Recognition of a bacterial GIY-YIG domain by an antibody Fv

A surface that mixes charged side chains, exposed backbone and nonpolar groups poses a double problem: a binder must cover the hydrophobic parts while replacing the hydrogen bonds that polar groups give up on leaving water. The site considered here, on a bacterial GIY-YIG domain-containing protein, sets a loop bearing arginine and aspartate beside nonpolar residues from strands and a helix.

Target sequence: MLPGAVSGAWVVYMVCCRDGTLYTGATNHLERRLATHNRGRGAAYTRARLPVTLVWSEPAVDRSAALRREAALKRLSRAAKLRLVHQASNDPGSN

Starting Fv: VH: QITLKESGPTLVKPTQTLTLTCTVSGFSLTEYHVHWIRQPPGKALEWLGVIWMFGQKFYNAAFMSRLTITKDNSKNQVVLTMNNMDPVDTATYYCARGDVGGSGLPYWGQGTLVTVSS VL: DIQMTQSPSSLSASVGDRVTITCKASQDIYKYLAWYQQKPGKAPKLLIYDASNRYTGVPDRFSGSGYGTDFTFTISSLQPEDIATYFCQQSSGYTDTFGQGTKLEIK

Predicted structure:
């Protein structure tokens, strides 16, 4: 783990569910949160749609920023969420 | 109109590798999961595996050692590769697509019969 | 590995009869069960998803119920065109499993 990126660094993330839907969350322990989802101990939404896989994430400076960003992303249409995930995937290292 | 169509060889010899292509139309492979299922003549449907819209793959454990599913989003193709074919692998092979937000597979290809024989 | 036990393996009924087919899962699959109709030489057709929801265009005589491990598919009044094999399918985890099928004949 990097200095300053202690366990507890906040991220906003999206998972793809078994049923093809996208779920947006925020956490300070991403790996643990994904495992919690897949054990069926996560949000009600994902418990109904297991398994889930991580498809996108974005760091946030603190908890408040993460929660505001999460709320904004939850308001996106499916098409907008797909564009966000695909743009990051299709051009992750492009100059 | 949503369609899926399986193509590839109809006769394969034992030990050979089977490659089947599912060509899709009316939807994007970047937006839906695609499944492969087979059915030996007169027998039950057997789920083989799935490739998710973002490329994640999950396989039936019984076939996992010799089964690969890949796709090319730009060509609208999903490819099934199965190594070391045996006469017991004689079956009709289907590709199928689900809807978003529900279980079940409402869209199937017509299927292709693959016979494994000397 | 989730096993699906479908029963009966075959049945014969008259037009107008109520027909019931069951599937039992070897472990909890919640509501993640689908029912399919398959006619000879054709791909399966989805009838019921999420245990109880009729797919678009499916006649009202077809219904499903259940949760957890025990599931029931019902044809309320059998029609001549309902001759087919019926399959259940679970999709509650990383992999799917089909039942063995029920061949329905009209006597």
């Amino acid at each position: 783990m990097l200095p300053g990126a202690v366990s507890g660094a906040w991220v906003v993330y999206m998972v793809c569910c078994r049923d093809g839907t996208l779920y947006t969350g925020a956490t300070n322990h991403l790996e643990r949160r994904l495992a919690t989802h897949n054990r069926g101990r996560g949000a009600a939404y994902t418990r109904a749609r297991l398994p889930v896989t991580l498809v996108w994430s974005e760091p946030a400076v603190d908890r408040s920023a993460a929660l505001r960003r999460e709320a904004a992303l939850k308001r996106l249409s499916r098409a907008a969420k797909l564009r966000l995930v695909h743009q990051a995937s299709n051009d992750p290292g492009s100059n | 109109q949503i369609t899926l169509k399986e193509s590839g060889p109809t006769l394969v010899k034992p030990t050979q590798t089977l490659t089947l292509t599912c060509t899709v139309s009316g939807f994007s492979l970047t937006e839906y999961h695609v499944h492969w299922i087979r059915q030996p003549p007169g027998k039950a449907l057997e789920w083989l595996g799935v490739i998710w819209m973002f490329g994640q793959k999950f396989y039936n454990a019984a076939f996992m050692s010799r089964l690969t599913i890949t796709k090319d989003n730009s060509k609208n193709q999903v490819v099934l590769t199965m190594n070391n074919m045996d006469p017991v692998d004689t079956a009709t092979y289907y590709c199928a697509r689900g809807d978003v937000g529900g279980s079940g597979l409402p869209y199937w290809g017509q299927g292709t019969l693959v016979t494994v024989s000397s | 590995d989730i096993q699906m036990t479908q029963s009966p393996s075959s049945l014969s009924a008259s037009v107008g009869d109520r027909v019931t087919i069951t599937c039992k899962a070897s472990q909890d699959i919640y509501k993640y069960l689908a029912w399919y109709q398959q006619k000879p030489g054709k791909a399966p057709k989805l009838l019921i998803y999420d245990a109880s929801n009729r797919y678009t265009g499916v006649p009202d005589r077809f219904s499903g119920s259940g949760y957890g491990t025990d599931f029931t598919f019902t044809i309320s009044s059998l029609q001549p065109e309902d001759i087919a094999t019926y399959f259940c399918q679970q999709s509650s985890g990383y992999t799917d499993t089909f039942g063995q099928g029920t061949k329905l004949e009209i006597k």

All structures and binding outcomes described here are computed, and none has been tested by experiment. The prefixes H: and L: mark the antibody's heavy and light chains, each numbered sequentially; residues without a prefix belong to the target. Each variant is compared with the parent sequence, meaning the best design so far, and its substitutions are carried forward only where stated.

1. H:V100Y replaces a CDR-H3 valine that rests against Thr21 and Arg78. Computed against the parent sequence, the change is negative for binding. The tyrosine contacts Gly20 and Arg78 and hydrogen-bonds to the latter, but the Thr21 contact goes, as does a backbone hydrogen bond from H:Thr30 to His86. The ring may be too bulky to fit without disturbing its surroundings.

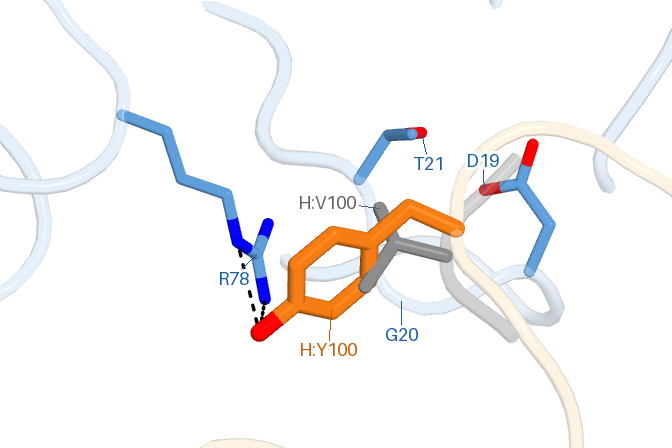
H:V100Y, with the old side chain in gray, the new one in orange, and target residues Asp19, Gly20, Thr21 and Arg78 in blue. Only one of the repeated predictions is pictured each time, with dashes for its possible hydrogen bonds; the text counts only contacts that most of the models share.

2. H:E31V removes a CDR-H1 glutamate that lies against Leu82 and bonds to Arg78 through its backbone. With valine, the Fv is predicted to bind about as tightly. Both interactions survive, suggesting that the carboxylate is dispensable, although H:Thr30 loses its bond to His86 and H:His33 its contact with Gly20.

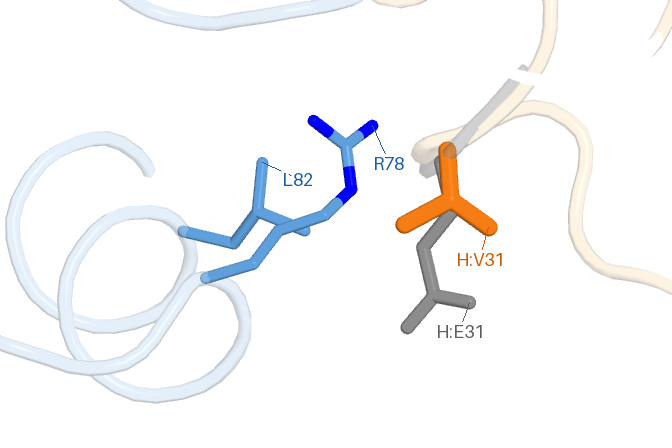
H:E31V beside target Arg78 and Leu82.

3. H:T30Q lengthens a CDR-H1 residue that touches His86 and makes a backbone hydrogen bond to it. If it is introduced, the parent sequence is expected to be roughly matched as a binder. Glutamine repeats both interactions, and its longer reach seems to add nothing.

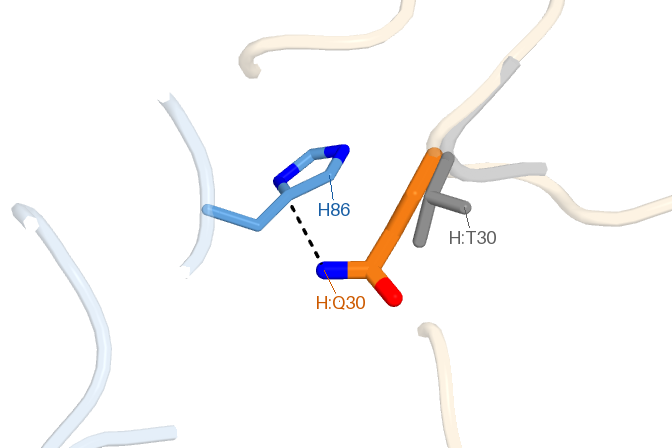
H:T30Q beside target His86.

4. H:D99S, H:V100I and L:S92D are made together. The valine contacts Thr21 and Arg78, while H:Asp99 only grazes Asp19 and L:Ser92, in CDR-L3, only grazes Arg18 and Leu50. Predicted binding is impaired. The complex cannot be modeled reliably, so there are no contacts to explain the loss or assign it to one substitution.

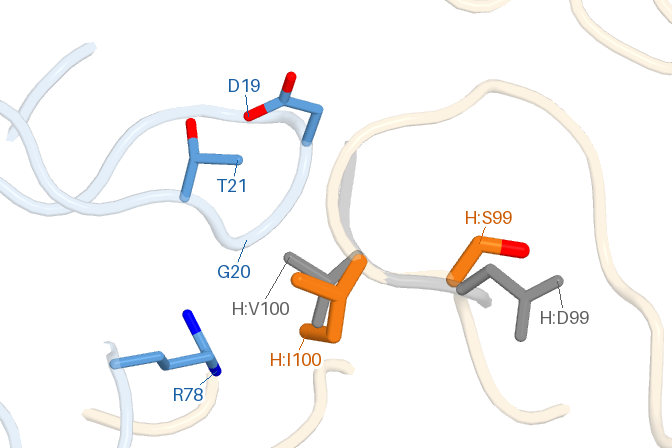
H:V100I and H:D99S with target Asp19, Gly20, Thr21 and Arg78.

5. H:G101Y places a ring on the CDR-H3 glycine whose backbone pairs with that of Asp19. Relative to the parent sequence, the computed effect on binding is negative. No dependable binding geometry emerges. Glycine permits close approach and unusual backbone angles, either of which this pairing may require.

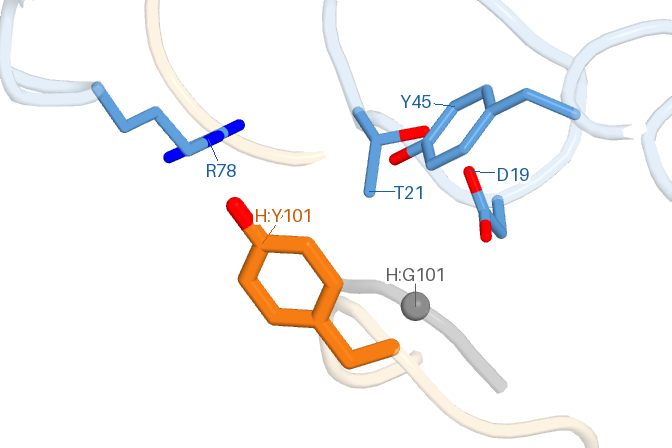
H:G101Y among target Asp19, Thr21, Tyr45 and Arg78.

6. This variant combines H:F54T, H:G101L and L:S92G. The CDR-H2 phenylalanine lies among Cys16, Leu22, Val55, Leu82, Val85 and His86; the glycine pairs with Asp19, and the serine is peripheral. The modeled Fv appears to bind far less tightly, and its placement is uncertain. Withdrawing the ring from a hydrophobic patch is a plausible cause, but its effect cannot be separated from the others, notably the loss of glycine.

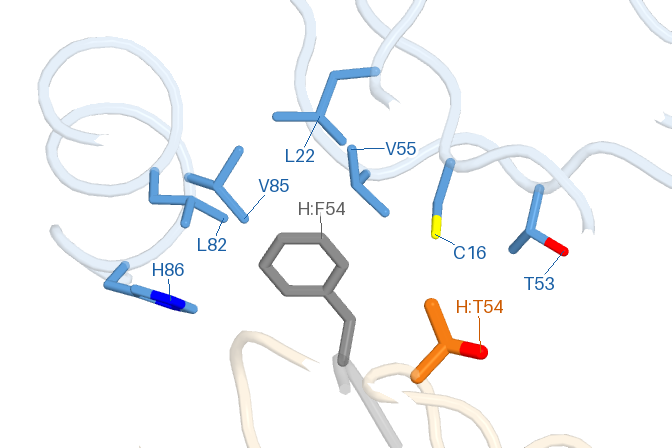
H:F54T with target Cys16, Leu22, Val55, Leu82, Val85 and His86.

7. L:G93Y adds a side chain to a CDR-L3 glycine whose backbone bonds to Arg18. If it goes ahead, the parent sequence is predicted to be outperformed. The tyrosine trades that bond for packing against Leu50, and neighboring L:Tyr94 gains a hydrogen bond to the Asn38 backbone, while H:Thr30 loses its bond to His86. Covering the leucine probably supplies the advantage. This variant becomes the parent sequence.

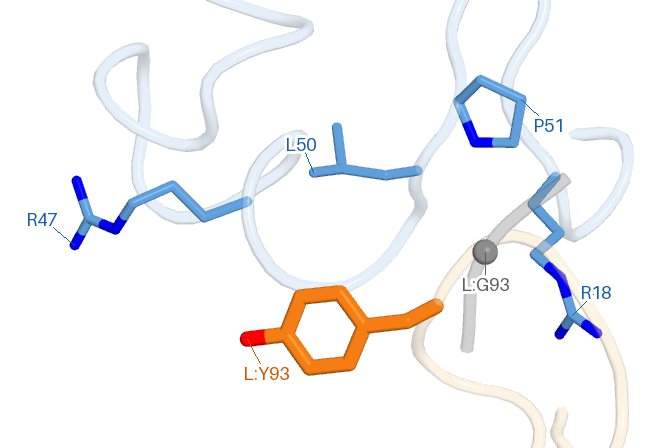
L:G93Y with target Arg18, Arg47, Leu50 and Pro51.

8. H:W52H alters the CDR-H2 tryptophan that spans Cys16, Cys17, Arg18, Pro51 and Thr53. Modeled binding is severely impaired. Histidine merely brushes Arg18 and Pro51. Elsewhere, H:Phe54 leaves Leu82, and hydrogen bonds from H:Gln56 to Thr53 and from the L:Thr95 backbone to Arg18 disappear. The broad indole seems both to cover the target and to seat its neighbors.

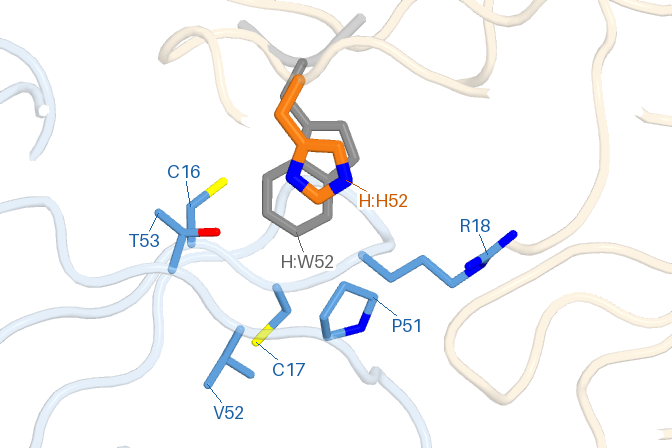
H:W52H with target Cys16, Cys17, Arg18, Pro51 and Thr53.

9. H:V100A trims the side chain that meets Thr21 and Arg78. The computed comparison with the parent sequence is essentially flat for binding. Alanine keeps the Arg78 contact but not that with Thr21, and H:Gln56 loses its bond to Thr53. A methyl group is apparently enough here.

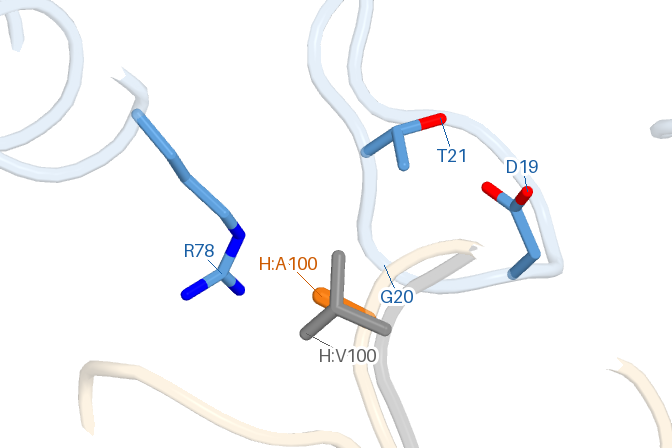
H:V100A with target Asp19, Gly20, Thr21 and Arg78.

10. H:G102R, L:Y30S and L:Y93G change a CDR-H3 glycine at the edge of Asp19, a CDR-L1 tyrosine on Ala48 and the tyrosine on Leu50. With these, the Fv is expected to bind less tightly. Arginine still only skims Asp19, and serine finds no stable partner. The restored glycine bonds to Arg18 again and L:Tyr32 bonds to the Ala48 backbone, while L:Tyr94 releases Asn38. Lost aromatic packing is the likeliest explanation, though no substitution is isolated.

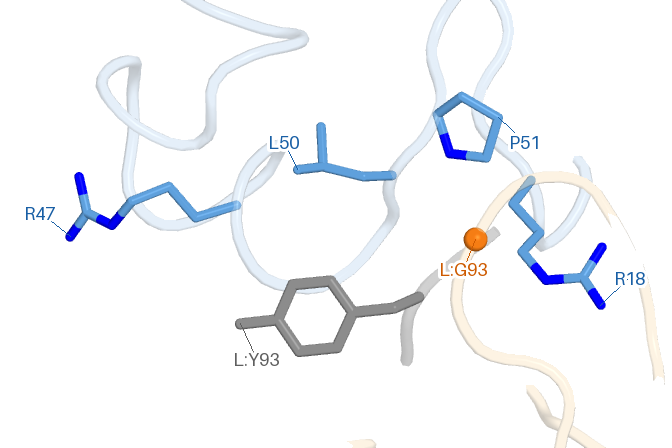
L:Y93G with target Arg18, Arg47, Leu50 and Pro51.

11. H:D99E extends a CDR-H3 aspartate that scarcely reaches Asp19. If it is made, the parent sequence is predicted to be about equaled. Glutamate stays just as peripheral and carries the same charge, which probably accounts for the indifference.

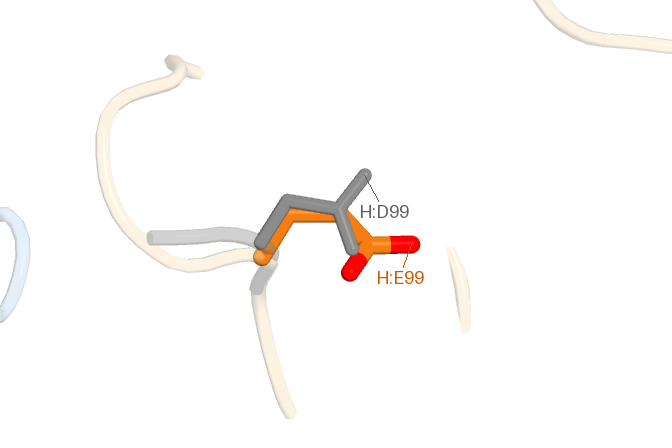
H:D99E, with no target residue near enough to be drawn.

12. H:G98E, H:G102R and L:Y94K enter together. In CDR-H3, H:Gly98 has no consistent partner and H:Gly102 grazes Asp19. L:Tyr94 packs against Leu50 and Pro51 and hydrogen-bonds with Arg18, Asn38 and Leu50. Predicted binding is improved. H:Glu98 forms a salt bridge with Arg18, H:Arg102 makes no lasting contact, and L:Lys94 retains only Pro51. L:Tyr93 also reaches Pro51 and L:Tyr32 bonds to the Ala48 backbone, although H:His33 releases Cys17 and Gly20 and H:Phe54 leaves Leu82. The new ion pair may outweigh these losses, but the credit belongs to the set, and all three substitutions are carried forward.

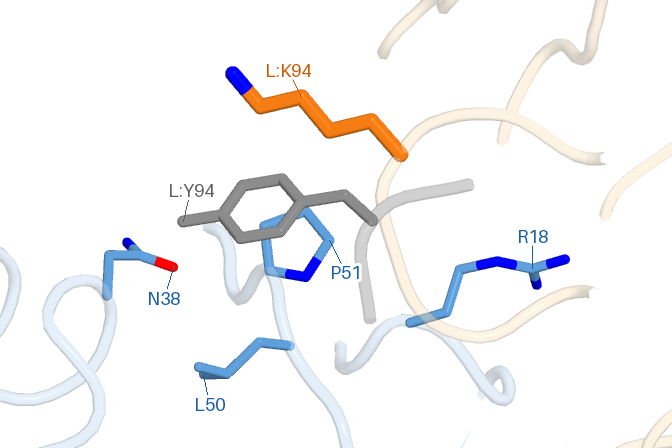
L:Y94K with target Arg18, Asn38, Leu50 and Pro51.

13. H:V100G removes the side chain now touching Gly20, Thr21 and Arg78. Computed against the parent sequence, it is strongly negative for binding. Glycine hardly meets Asp19 or Arg78, and the H:Glu98 salt bridge breaks; renewed heavy-chain contacts with Leu82 and His86 do not compensate. Since alanine is tolerated in an earlier background, the loop may need at least a β-carbon for packing or to restrain its shape.

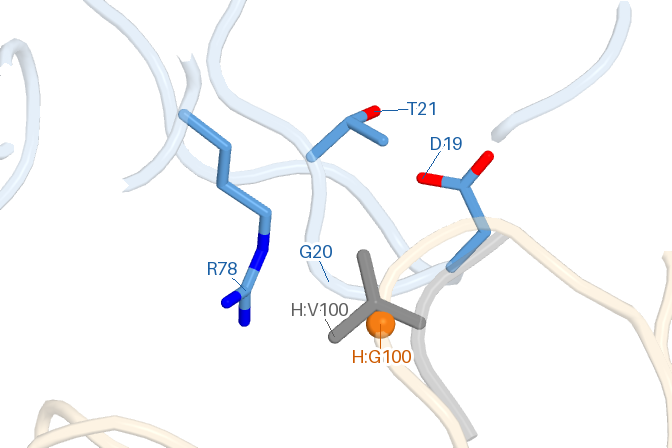
H:V100G with target Asp19, Gly20, Thr21 and Arg78.

14. H:F54M, H:G101R and L:K94S replace the ring on Cys16, Val55 and Val85, the glycine paired with Asp19, and the lysine on Pro51. The Fv appears in the prediction to bind much less tightly. It shifts on the target: methionine lands on Pro51, arginine has no stable partner, and serine brushes Ala35 and Arg39. Packing by H:Trp52 on Thr53, H:Met53 on Gly20 and L:Tyr32 on Ala48 is lost. Removing the ring and the glycine together may leave the Fv poorly anchored.

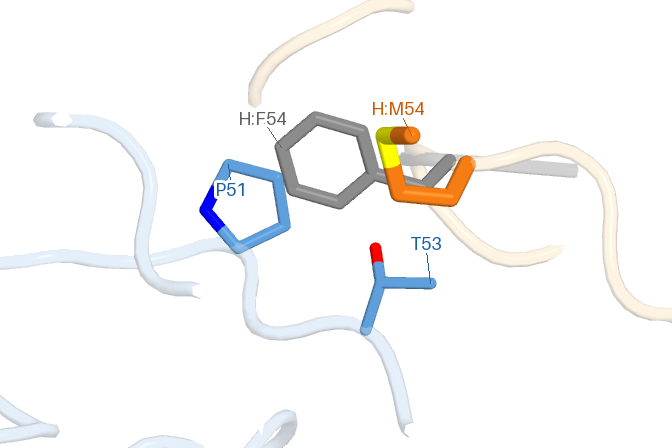
H:F54M near target Pro51 and Thr53, with the old binder superimposed on the new pose.

15. L:S91T, L:Y93N and L:D96K all fall in CDR-L3. The serine grazes Arg18, the tyrosine covers Leu50 and Pro51 while its backbone bonds to Arg18, and the aspartate forms a salt bridge with that arginine. If these go ahead, the parent sequence is predicted to remain by far the better binder. The Fv moves, and although the threonine backbone bonds to Arg18, asparagine makes little contact and lysine puts a positive charge beside the arginine. The H:Glu98 bridge also disappears. Repulsion, compounded by lost packing, is the probable cause.

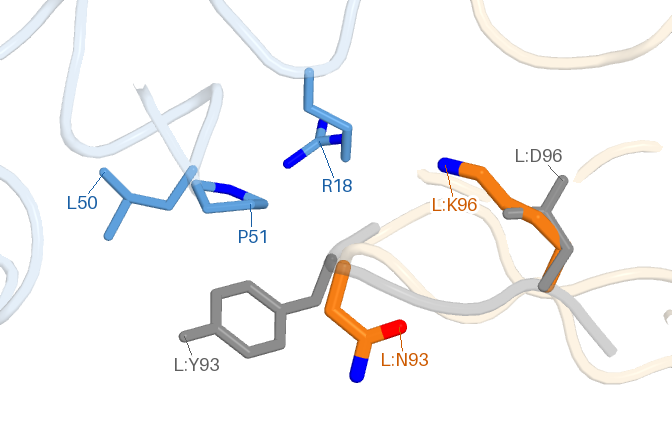
L:Y93N and L:D96K with target Arg18, Leu50 and Pro51.

16. H:E98L, H:V100I and L:Y32V replace the glutamate bridged to Arg18, the valine on Gly20, Thr21 and Arg78, and a CDR-L1 tyrosine that touches Ala48 and bonds to its backbone. Modeled binding is improved. Leucine lies against Asp19, isoleucine keeps its predecessor's partners, and L:Val32 hardly reaches Ala48. H:His33 regains Cys17 and Gly20 and H:Phe54 regains Leu82, while L:Tyr93 leaves Pro51. Better seating of the heavy chain may be worth more than the surrendered salt bridge, though individual contributions are unresolved. All three substitutions join the parent sequence.

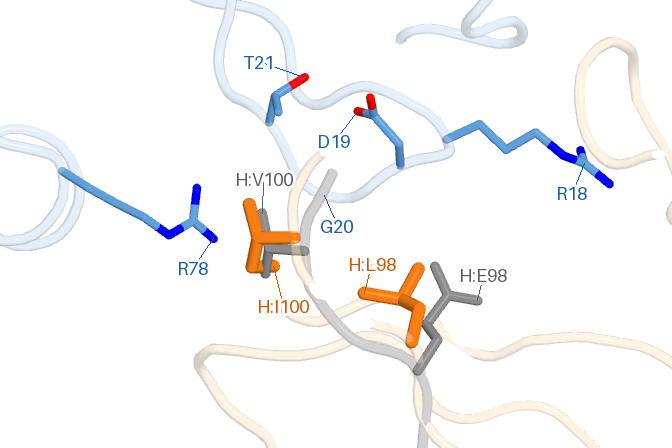
H:V100I and H:E98L with target Arg18, Asp19, Gly20, Thr21 and Arg78.

17. H:W52D puts a carboxylate in place of the indole lying across Cys16, Cys17, Arg18, Pro51 and Thr53. Against the parent sequence, the computed result is negative for binding. Aspartate only skims Thr53 and forms no bridge to Arg18. H:Glu31 leaves Leu82, H:Phe54 leaves His86, and H:Gln56 loses its bond to Thr53. As with histidine, a smaller polar group seems unable to replace the broad ring.

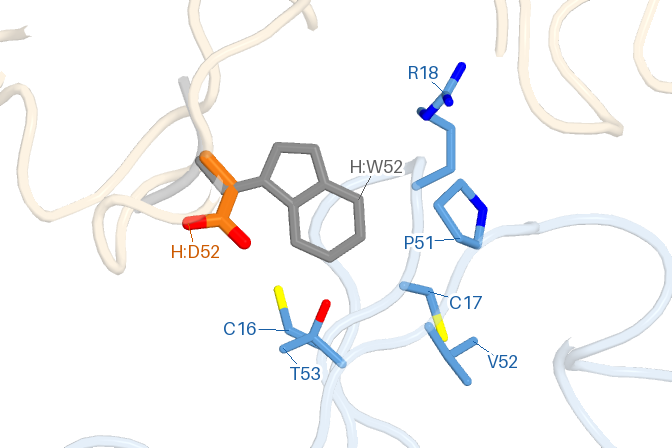
H:W52D with target Cys16, Cys17, Arg18, Pro51 and Thr53.

18. H:H33F, H:L98K and L:S91W are combined. The CDR-H1 histidine bonds to the backbone of Cys17 and Arg18 and touches Gly20, the leucine rests on Asp19, and the serine backbone bonds to Arg18. With these substitutions, the Fv is predicted to bind far less tightly. Phenylalanine contacts Cys16, Arg18 and Gly20 without the hydrogen bonds, lysine scarcely engages, and tryptophan keeps the backbone bond while adding contact with Arg18. H:Met53 loses Cys16, L:Tyr30 loses Arg47, and L:Ser92 loses its backbone pairing with Leu50. Covering polar backbone without satisfying it may be part of the penalty.

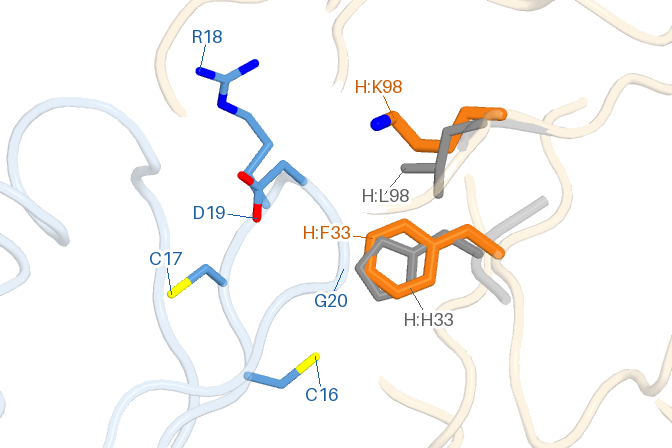
H:H33F and H:L98K with target Cys16, Cys17, Arg18, Asp19 and Gly20.

The best design overall is variant 16, which is predicted to bind far better than the starting Fv and has a confidently modeled interface. Relative to the start, it carries H:G98L, H:V100I, H:G102R, L:Y32V, L:G93Y and L:Y94K.

Final sequence: VH: QITLKESGPTLVKPTQTLTLTCTVSGFSLTEYHVHWIRQPPGKALEWLGVIWMFGQKFYNAAFMSRLTITKDNSKNQVVLTMNNMDPVDTATYYCARLDIGRSGLPYWGQGTLVTVSS VL: DIQMTQSPSSLSASVGDRVTITCKASQDIYKVLAWYQQKPGKAPKLLIYDASNRYTGVPDRFSGSGYGTDFTFTISSLQPEDIATYFCQQSSYKTDTFGQGTKLEIK

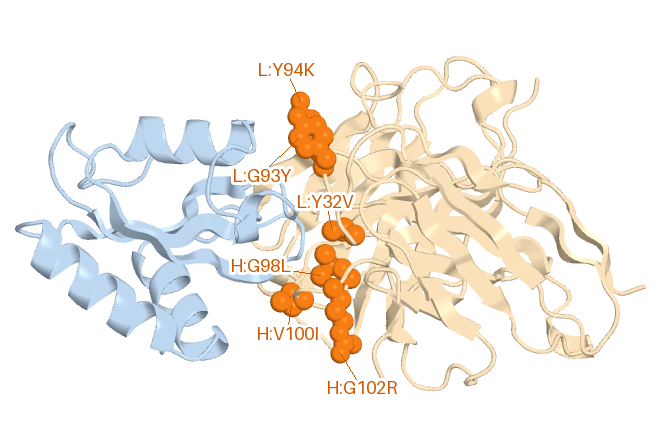
The final complex, with the target in pale blue, the binder in pale orange and the side chains that differ from the start as orange spheres.

For the nonpolar parts of this site, the predictions favor aromatic side chains: H:Trp52 across Cys16 to Arg18 and Pro51, H:Phe54 in the patch around Val55, Leu82 and Val85, and L:Tyr93 on Leu50. Single substitutions support the tryptophan and tyrosine, whereas the case for the phenylalanine rests on its contacts and on combined changes.

At the charged loop, they favor polar complementarity. H:His33 bonds to the target backbone, H:Gly101 pairs with Asp19, and the CDR-L3 backbone and L:Asp96 hold Arg18. A further salt bridge from H:98 appears optional, since the best design has leucine there. H:100 suits an aliphatic side chain, with alanine, valine and isoleucine all accommodated, while H:30, H:31 and H:99 accept the single changes tried without gain.

The predictions argue against small polar residues at H:52, glycine or tyrosine at H:100, and bulk at H:101. On the less direct evidence of combined substitutions, they also disfavor a positive charge beside Arg18 and the loss of a hydrogen-bonding side chain at H:33.